A binder for this site has to fit a surface where helices lie beside strands and where oily, polar and charged groups sit close together. Covering an oily patch is usually favorable, but covering a polar group costs energy unless the binder replaces the water it displaces. The target is a lysozyme inhibitor LprI-like N-terminal domain-containing protein from Gammaproteobacteria.

Target sequence: MKKTLGILILTLLSVPAYSAIRNSEIRDLEKEIIKNEWSACLTPNNFYDQVYCASKVYGVVDKVLNDQYKNTVKLLSKEQSKRLKTVQIKWIRNRDDKCAKIIDGSVMLDISCSTKLTVESIYYLKQIGRNPNDFNLLLSEYERGE

The starting minibinder has 64 residues and cannot be placed reliably on the target.

Starting sequence: DFRDASLRLRIRLDGGDRVYLVVRPADDGRITIYLADKDPDNSLSIREAVRIIRRALADLYFEE

Modelled complex:
Amino acid sequence: MKKTLGILILTLLSVPAYSAIRNSEIRDLEKEIIKNEWSACLTPNNFYDQVYCASKVYGVVDKVLNDQYKNTVKLLSKEQSKRLKTVQIKWIRNRDDKCAKIIDGSVMLDISCSTKLTVESIYYLKQIGRNPNDFNLLLSEYERGE
Amino acid sequence: DFRDASLRLRIRLDGGDRVYLVVRPADDGRITIYLADKDPDNSLSIREAVRIIRRALADLYFEE
């Protein structure tokens, strides 16, 4: 009973702690990527400024994603790159499905949703590129993390 | 408070095609963007429409 209970306690405690650390690292990454936009976009004076800031932040993170994917692929074997491409295509589709909806014949896009998921993708691509010997584990975490 | 605000954006794509976006605030302070459908023959999938919107947002860096 103590051994079985000890295993369950460790498993439960480990999962919340790991998720909290990862989420903190993703938030820190977002702040670093958009550090030049952060303070100016906290207090928009009007709706145009709010749209401009949200769009600029998204454009910055989208460019960083594209650059990070290219850099990560350069650090992988040909076989690893093929597997990453499949996962990345699925991730892009899941982002679009999660952050966009068809409403009354038009497509509604949530920009904040798109920005946050894009930063999450950058995080996993950085980890994969930095740790090619852990590719299988990190790719599996990337697939599950969305 | 700018809940009633909306913006129309006219964005030129590669190849010269233009798209029209309507930008509105959401109830929770987020920003939503709609692809305005001027042509009933437009049968874009959600993925194609999102790609167009994201491309148009990237061009707001005032690159020409």

Every structure and every change in binding described here is computed, and none has been measured. Each design is compared with the parent sequence, the best one up to that point. Replacements are always in the binder, and the target's residues are identified as such.

## Design 1: L7W and F62Y

Q: Binder Leu7 lies in the first strand and Phe62 in the helix, neither with a defined partner yet. What do L7W and F62Y do?

A: The design ranks about the same, and the parent sequence stays. With these larger aromatic side chains the binder still has no reliable placement, so there are no contacts to interpret.

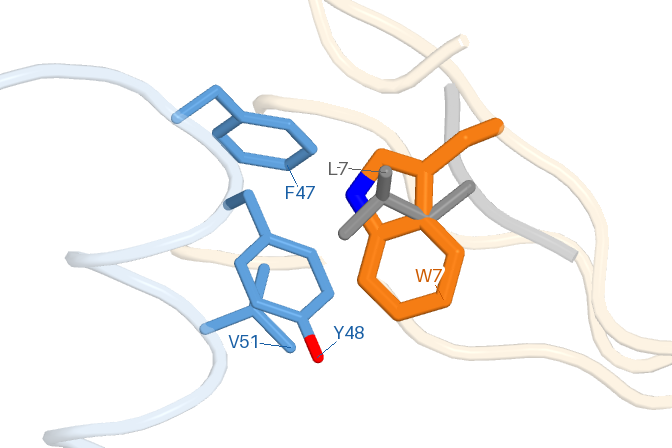
L7W near target Phe47, Tyr48 and Val51, with the old side chain gray, the new one orange and target residues blue. These views use one predicted model apiece and draw its polar contacts as dashes; the text follows the consensus of the predictions, so the two can differ.

## Design 2: A36V and S43P

Q: Binder Ala36, in the third strand, and Ser43, in a loop, also lack defined partners. What follows from A36V and S43P?

A: The modelled interface improves, and both replacements are carried forward. The binder now has a defined position, with Val36 grazing target Ser106 and Pro43 making no lasting contact. Valine favors strands and proline restricts loops, so either might help by steadying the binder's fold.

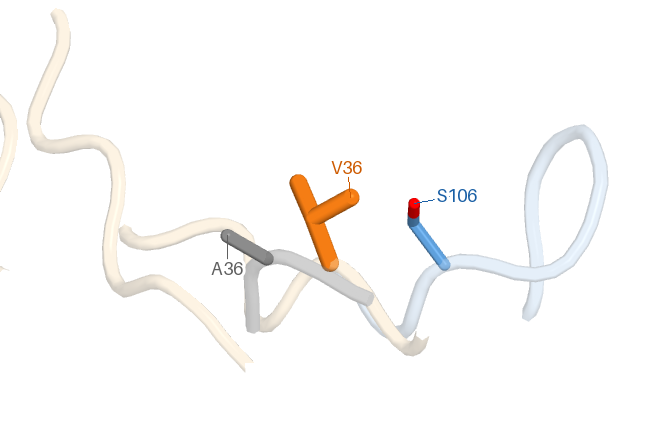
A36V beside target Ser106.

## Design 3: L35A

Q: In the third strand, the backbone of binder Leu35 hydrogen-bonds to that of target Val107. How does L35A fare?

A: The ranking is essentially unchanged, and the replacement is not adopted. Ala35 keeps the bond, which uses only main-chain atoms, suggesting that leucine's bulk is dispensable here.

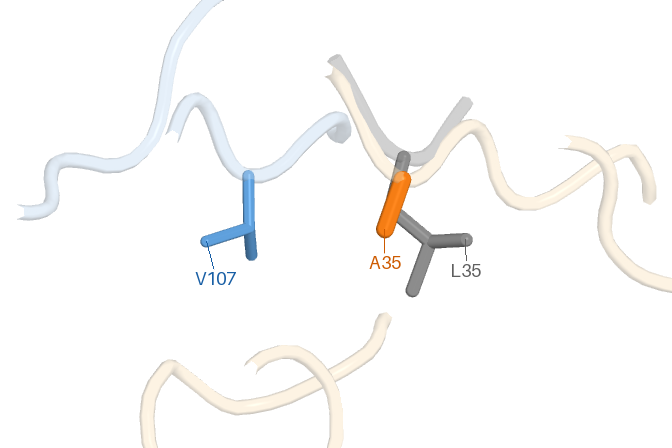
L35A opposite target Val107.

## Design 4: V36D, S45V and L57T

Q: Binder Val36 grazes target Ser106, loop residue Ser45 brushes target Val107, and helix residue Leu57 rests on target Ser55 and Tyr58. What happens with V36D, S45V and L57T?

A: This design ranks worse and is set aside. The binder's placement becomes uncertain again. Aspartate is a poor strand former and threonine offers less oily surface than leucine, but the three effects cannot be separated.

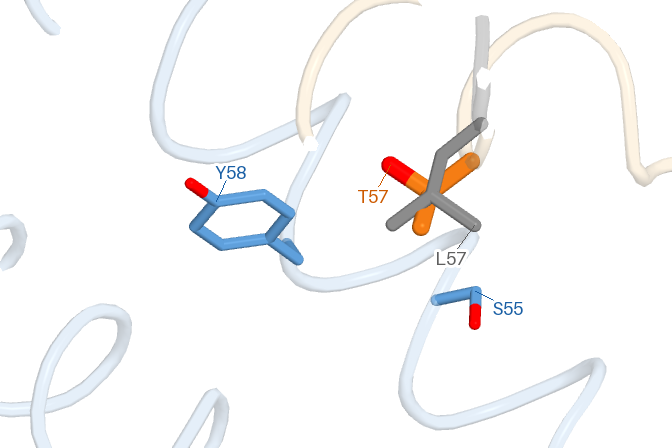
L57T near target Ser55 and Tyr58.

## Design 5: S6Y, L7K and V50N

Q: Binder loop residue Ser6 skims target Phe47, its neighbor Leu7 skims target Phe47 and Tyr48, and helix residue Val50 lies against target Asp96. What do S6Y, L7K and V50N bring?

A: The modelled interface deteriorates sharply, so the parent sequence stands. No dependable placement remains. A charge near the target's aromatic rings or asparagine's weak helix preference could contribute, as could the bulky tyrosine.

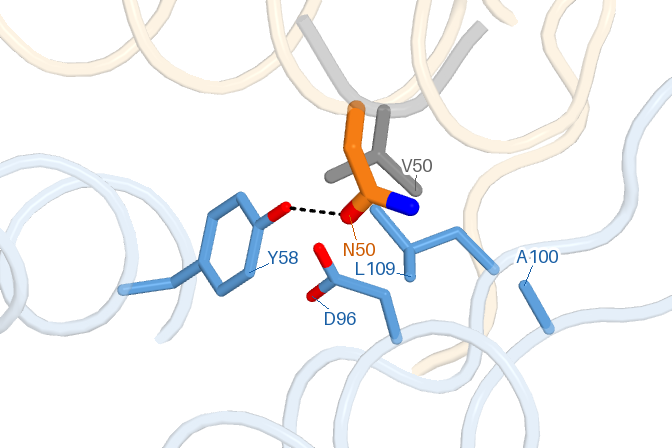
V50N among target Tyr58, Asp96, Ala100 and Leu109.

## Design 6: T32V

Q: Binder Thr32, in the third strand, sits against target Met108. What is the effect of T32V?

A: The modelled interaction gets stronger, and this becomes the parent sequence. Val32 meets the same methionine. Exchanging a hydroxyl for a methyl preserves the branched shape and probably suits that oily partner better.

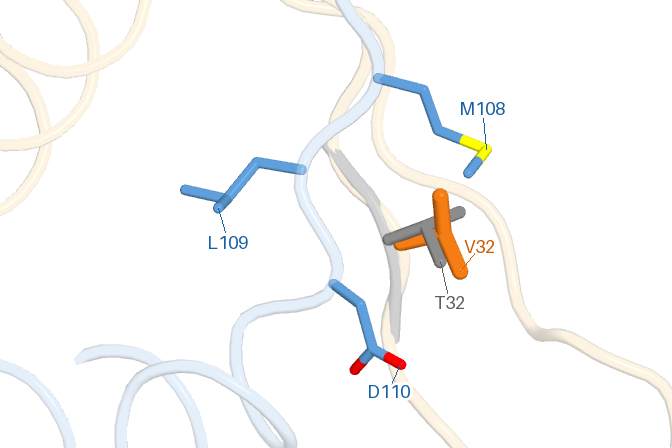
T32V beside target Met108, Leu109 and Asp110.

## Design 7: Y34L and I53Y

Q: Binder Tyr34, in the third strand, contacts target Met108, while helix residue Ile53 contacts target Leu109. How do Y34L and I53Y compare?

A: The pair ranks far worse and is dropped. Leu34 touches target Ser106 and Met108, while Tyr53 hydrogen-bonds to target Ser55 and meets target Tyr58, Leu109 and Ile111. These added contacts do not explain the result, though crowding by the new ring or loss of the old one might.

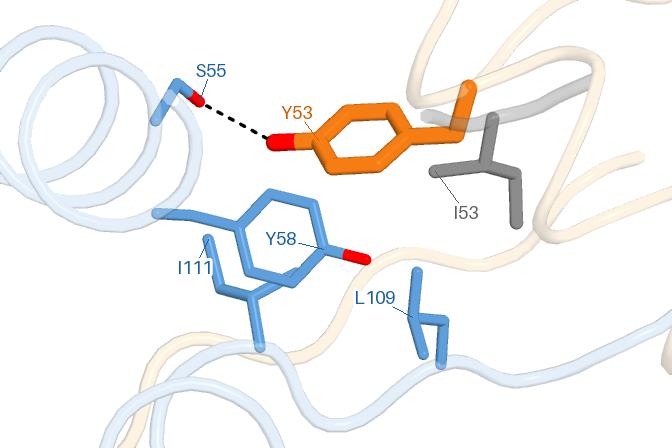
I53Y among target Ser55, Tyr58, Leu109 and Ile111.

## Design 8: L35S

Q: Binder Leu35 pairs through its backbone with target Val107. What does L35S do?

A: The design is inferior by the score and is not kept. Ser35 retains the bond, and binder Ile31 gains contact with target Gln50. Since alanine is tolerated here, serine's polarity is a likelier cause than its small size.

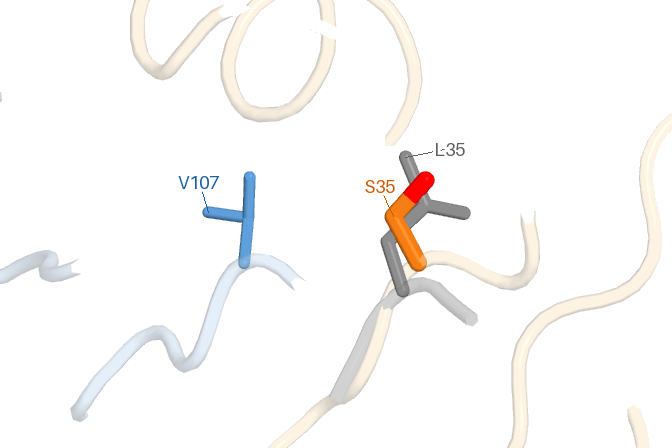
L35S opposite target Val107.

## Design 9: P25L, I31Y and I46F

Q: Binder Pro25, in the second strand, touches target Phe47. Third-strand Ile31 nestles among target Phe47, Val51, Ala54 and Ile111, and helix residue Ile46 meets target Ala100 and Ile102. What comes of P25L, I31Y and I46F?

A: The modelled interaction gets much weaker, and none is retained. Leu25 keeps its partner, Tyr31 trades target Phe47 for packing and a hydrogen bond with target Gln50, and Phe46 also reaches target Lys101 and Val107. Binder Arg54 finds new partners but loses its salt bridge to target Asp62. Together, the larger side chains may shift the fit.

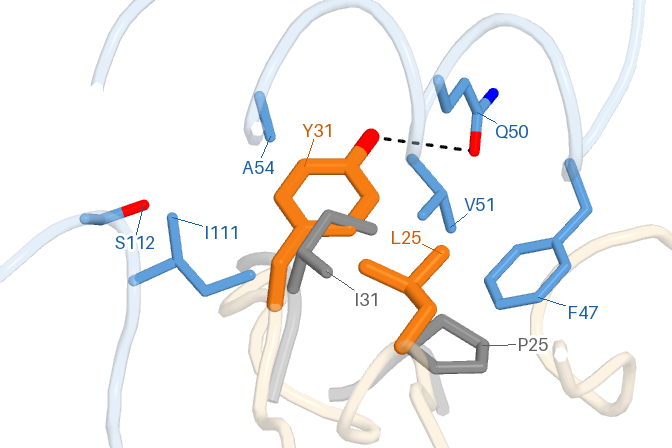
I31Y and P25L near target Phe47, Gln50, Val51, Ala54 and Ile111.

## Design 10: L57A

Q: Binder Leu57 leans from the helix onto target Tyr58. Where does L57A rank?

A: It ranks worse, so leucine stays. Ala57 still touches the tyrosine, and binder Val32 picks up target Asp110. A lone methyl probably covers the ring less well than leucine does.

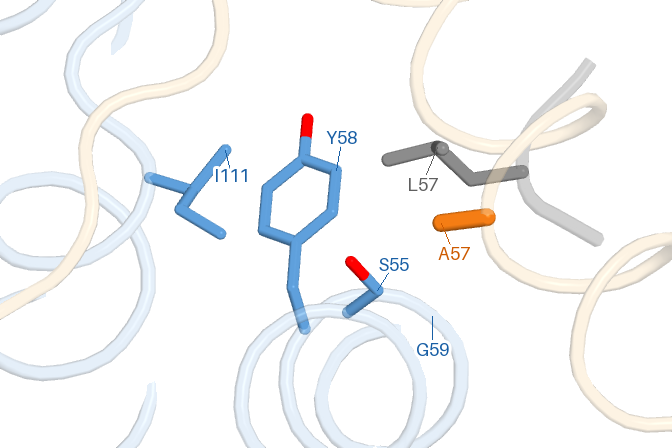
L57A near target Ser55, Tyr58, Gly59 and Ile111.

## Design 11: A5I, L7Y and I33Y

Q: Binder loop residue Ala5 contacts target Phe47, and binder Leu7 contacts target Phe47 and Tyr48. Third-strand Ile33 pairs backbones with target Leu109 and rests on target Ile111. What results from A5I, L7Y and I33Y?

A: The modelled interface deteriorates, leaving the parent sequence in place. Ile5 keeps its partner, but Tyr7 has no stable contact, and Tyr33 only brushes target Met108 and Leu109. The lost backbone bond is a plausible cause, though no replacement is tested alone.

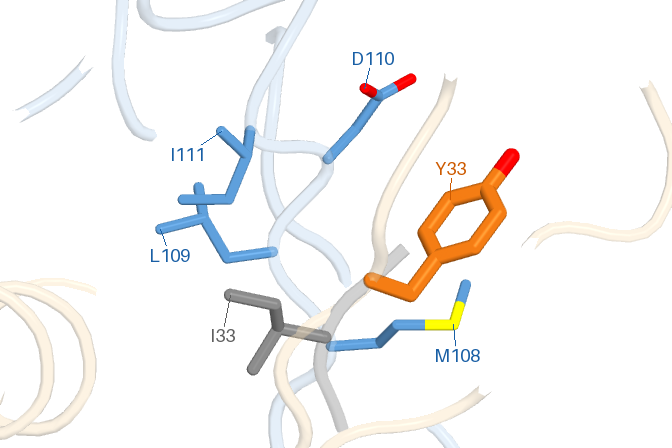
I33Y beside target Met108, Leu109, Asp110 and Ile111.

## Design 12: I33Q

Q: Binder Ile33 has its backbone bond to target Leu109 and its side chain on target Ile111. What happens with I33Q?

A: The result is inferior by the score, and isoleucine remains. Gln33 preserves these contacts, and binder Ser6 settles against target Phe47. The likely cost is placing a polar amide against an oily side chain.

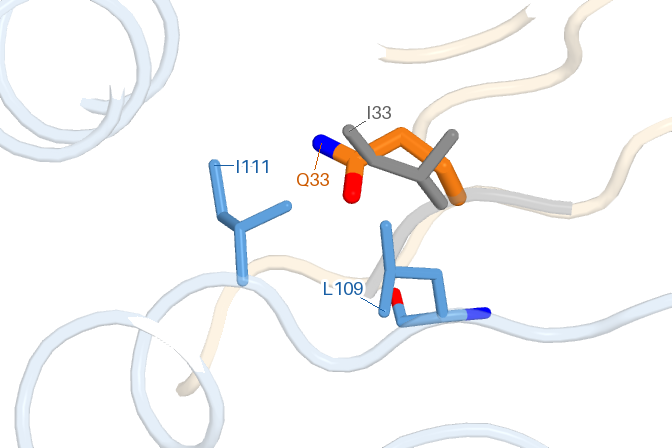
I33Q beside target Leu109 and Ile111.

## Design 13: F62W

Q: Binder Phe62, near the end of the helix, has no persistent target partner. How does F62W fare?

A: It ranks worse and is discarded. Trp62 makes only glancing contact with target Lys56, which does not explain the decline.

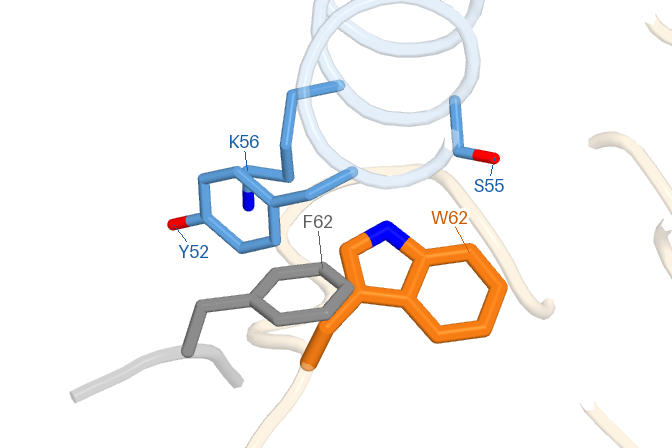
F62W near target Tyr52, Ser55 and Lys56.

## Design 14: L7I, V50L and R54T

Q: Binder Leu7 touches target Phe47 and Tyr48, and binder Val50 touches target Asp96. Helix residue Arg54 lies on target Tyr58 and forms salt bridges with target Asp62 and Asp96, close to the positive target Arg95. What do L7I, V50L and R54T do?

A: The modelled interaction gets weaker, so the design is set aside. Ile7 adds target Val51, Leu50 adds target Ala100 and Leu109, and Thr54 hydrogen-bonds to target Tyr58. Losing the salt bridges may outweigh these gains, although the larger Leu50 could also matter.

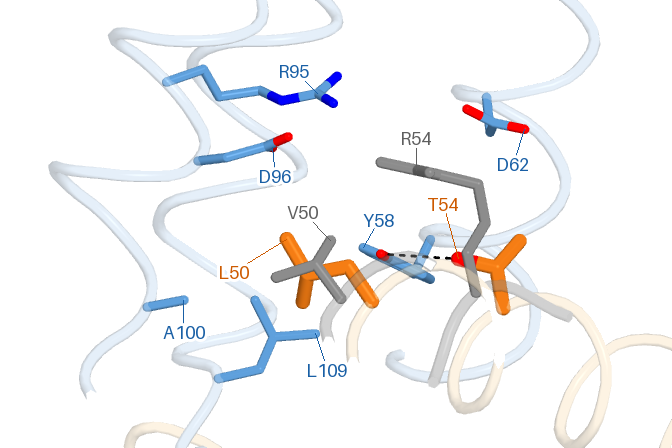
R54T and V50L among target Tyr58, Asp62, Arg95, Asp96, Ala100 and Leu109.

## Design 15: R47E and R54K

Q: Binder Arg47, in the helix, lies against the like-charged target Arg93, while binder Arg54 pairs with target Asp62 and Asp96. What follows from R47E and R54K?

A: The ranking hardly moves, and the parent sequence stays. Glu47 has no lasting contact, Lys54 keeps the bridge to target Asp62 but not Asp96, and binder Ile31 gains target Gln50. Relief of repulsion might offset the lost bridge, or both effects may be small.

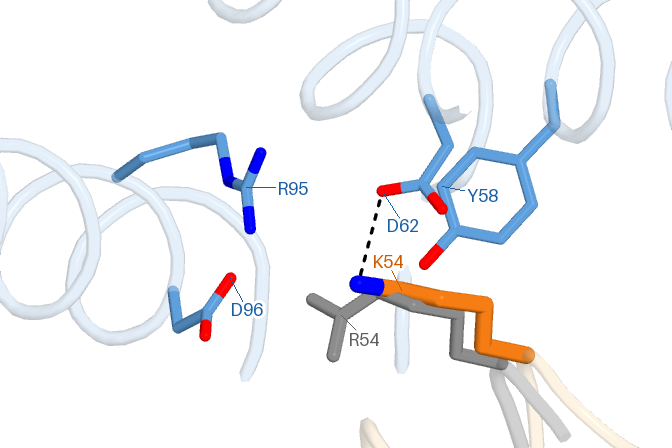
R54K among target Tyr58, Asp62, Arg95 and Asp96.

## Design 16: L7I

Q: Binder Leu7 lies against target Phe47 and Tyr48. What does L7I do alone?

A: This design is superior by the score and becomes the parent sequence. Ile7 rests on target Val51 instead, while binder Ala5 gains target Tyr48. Isoleucine favors strands, and its shape may seat this segment better on the oily patch. The decline in design 14 therefore probably comes from the accompanying replacements.

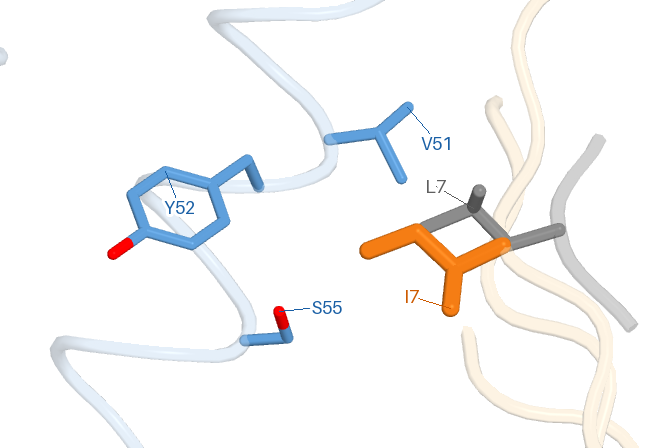
L7I near target Val51, Tyr52 and Ser55, with the old binder laid onto the new pose.

## Design 17: S6K

Q: Binder Ser6 now lightly touches target Val51 from its loop. What is the effect of S6K?

A: The modelled interface deteriorates, and serine stays. Lys6 only skims target Phe47 and Tyr48. Binder Pro25 moves from target Val51 to Phe47, and binder Ile33 loses its packing against target Leu109, among other shifts. A long, charged side chain may unsettle the fit near these rings.

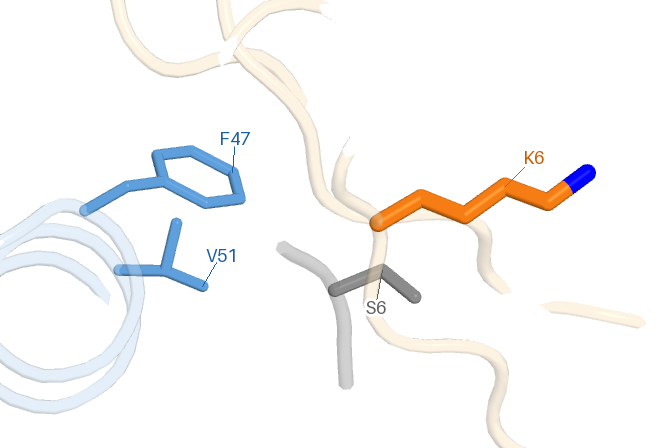
S6K near target Phe47 and Val51.

## Design 18: I33V

Q: Binder Ile33 now lies against both target Leu109 and Ile111, with a backbone bond to the former. How does I33V compare?

A: It ranks worse and is not adopted. Val33 keeps the bond but loses the packing, and contacts rearrange around target Phe47, Tyr48 and Val51. In this setting, the shorter side chain seems to fall short of its oily partners.

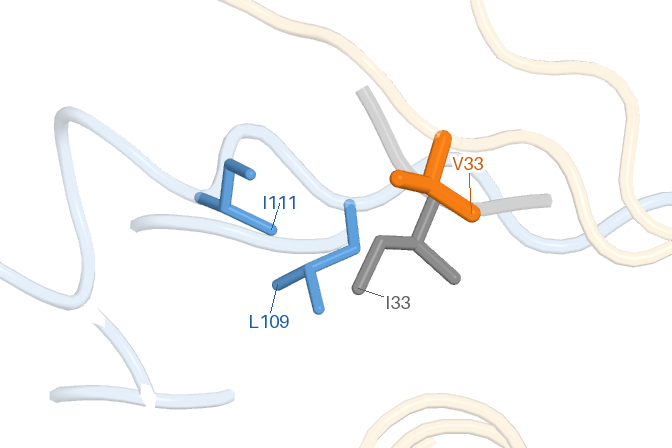
I33V beside target Leu109 and Ile111.

## Design 19: R18I, I33V and L35A

Q: Binder Arg18, in the second strand, has no regular target contact. Binder Ile33 engages target Leu109 and Ile111, and binder Leu35 pairs with target Val107. What comes of R18I, I33V and L35A?

A: The modelled interaction gets stronger, and all three are kept. The backbone bonds persist, Val33 reaches target Ile111, and Ile18 has no steady partner. Binder Pro25 gains target Phe47 and binder Val36 settles on target Ser106, while binder Val23 leaves target Ser55. I33V alone ranks worse and L35A is neutral in an earlier parent, so the gain may come from R18I or from the three acting together.

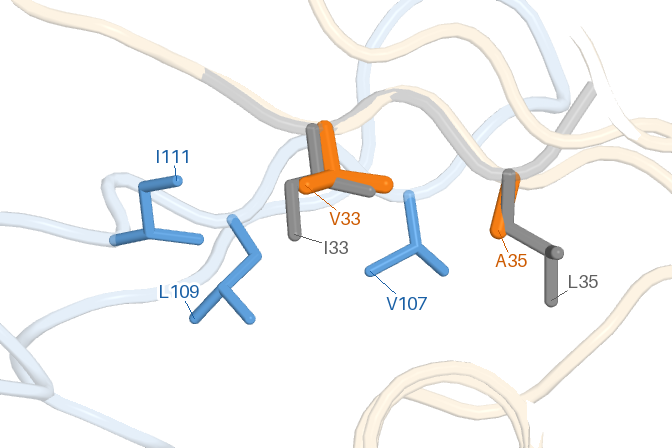
I33V and L35A beside target Val107, Leu109 and Ile111.

## What the target wants

Design 19 is the best overall and ranks far better than the start, with a confidently predicted interface. It carries L7I, R18I, T32V, I33V, L35A, A36V and S43P.

Final sequence: DFRDASIRLRIRLDGGDIVYLVVRPADDGRIVVYAVDKDPDNPLSIREAVRIIRRALADLYFEE

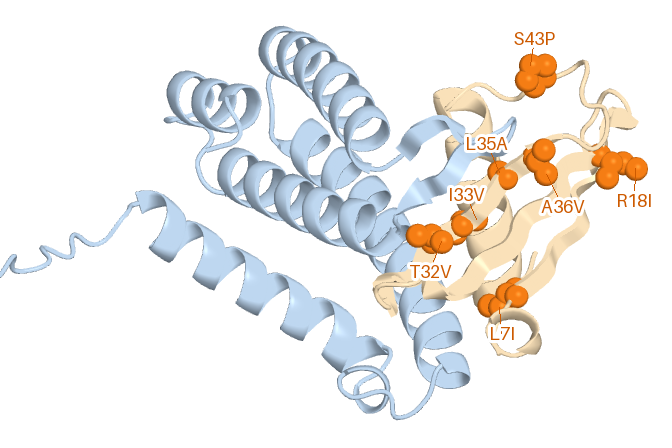
The final complex, with the target pale blue, the binder pale orange and side chains that differ from the start as orange spheres.

The predictions favor a binder strand whose positions 31, 33 and 35 pair backbones with target Ile111, Leu109 and Val107. Nonpolar side chains suit this strand: isoleucine at 31, valine at 32 against target Met108, and leucine or alanine at 35. Position 33 takes isoleucine or, depending on the surrounding sequence, valine.

Beside the strand, the favored design covers target Phe47, Tyr48 and Val51 with binder residues including Ala5, Ile7 and Pro25. Its helix places Ile46 on target Ala100 and Ile102, Ile53 and Leu57 on target Tyr58, and a positive side chain at 54 beside target Asp62.

The predictions disfavor polar side chains at binder positions 33 and 35, lysine at 6, alanine at 57 and tryptophan at 62. New aromatic rings at 31, 33, 46 and 53 appear only in combinations that rank worse, so they call for caution, even when they add contacts.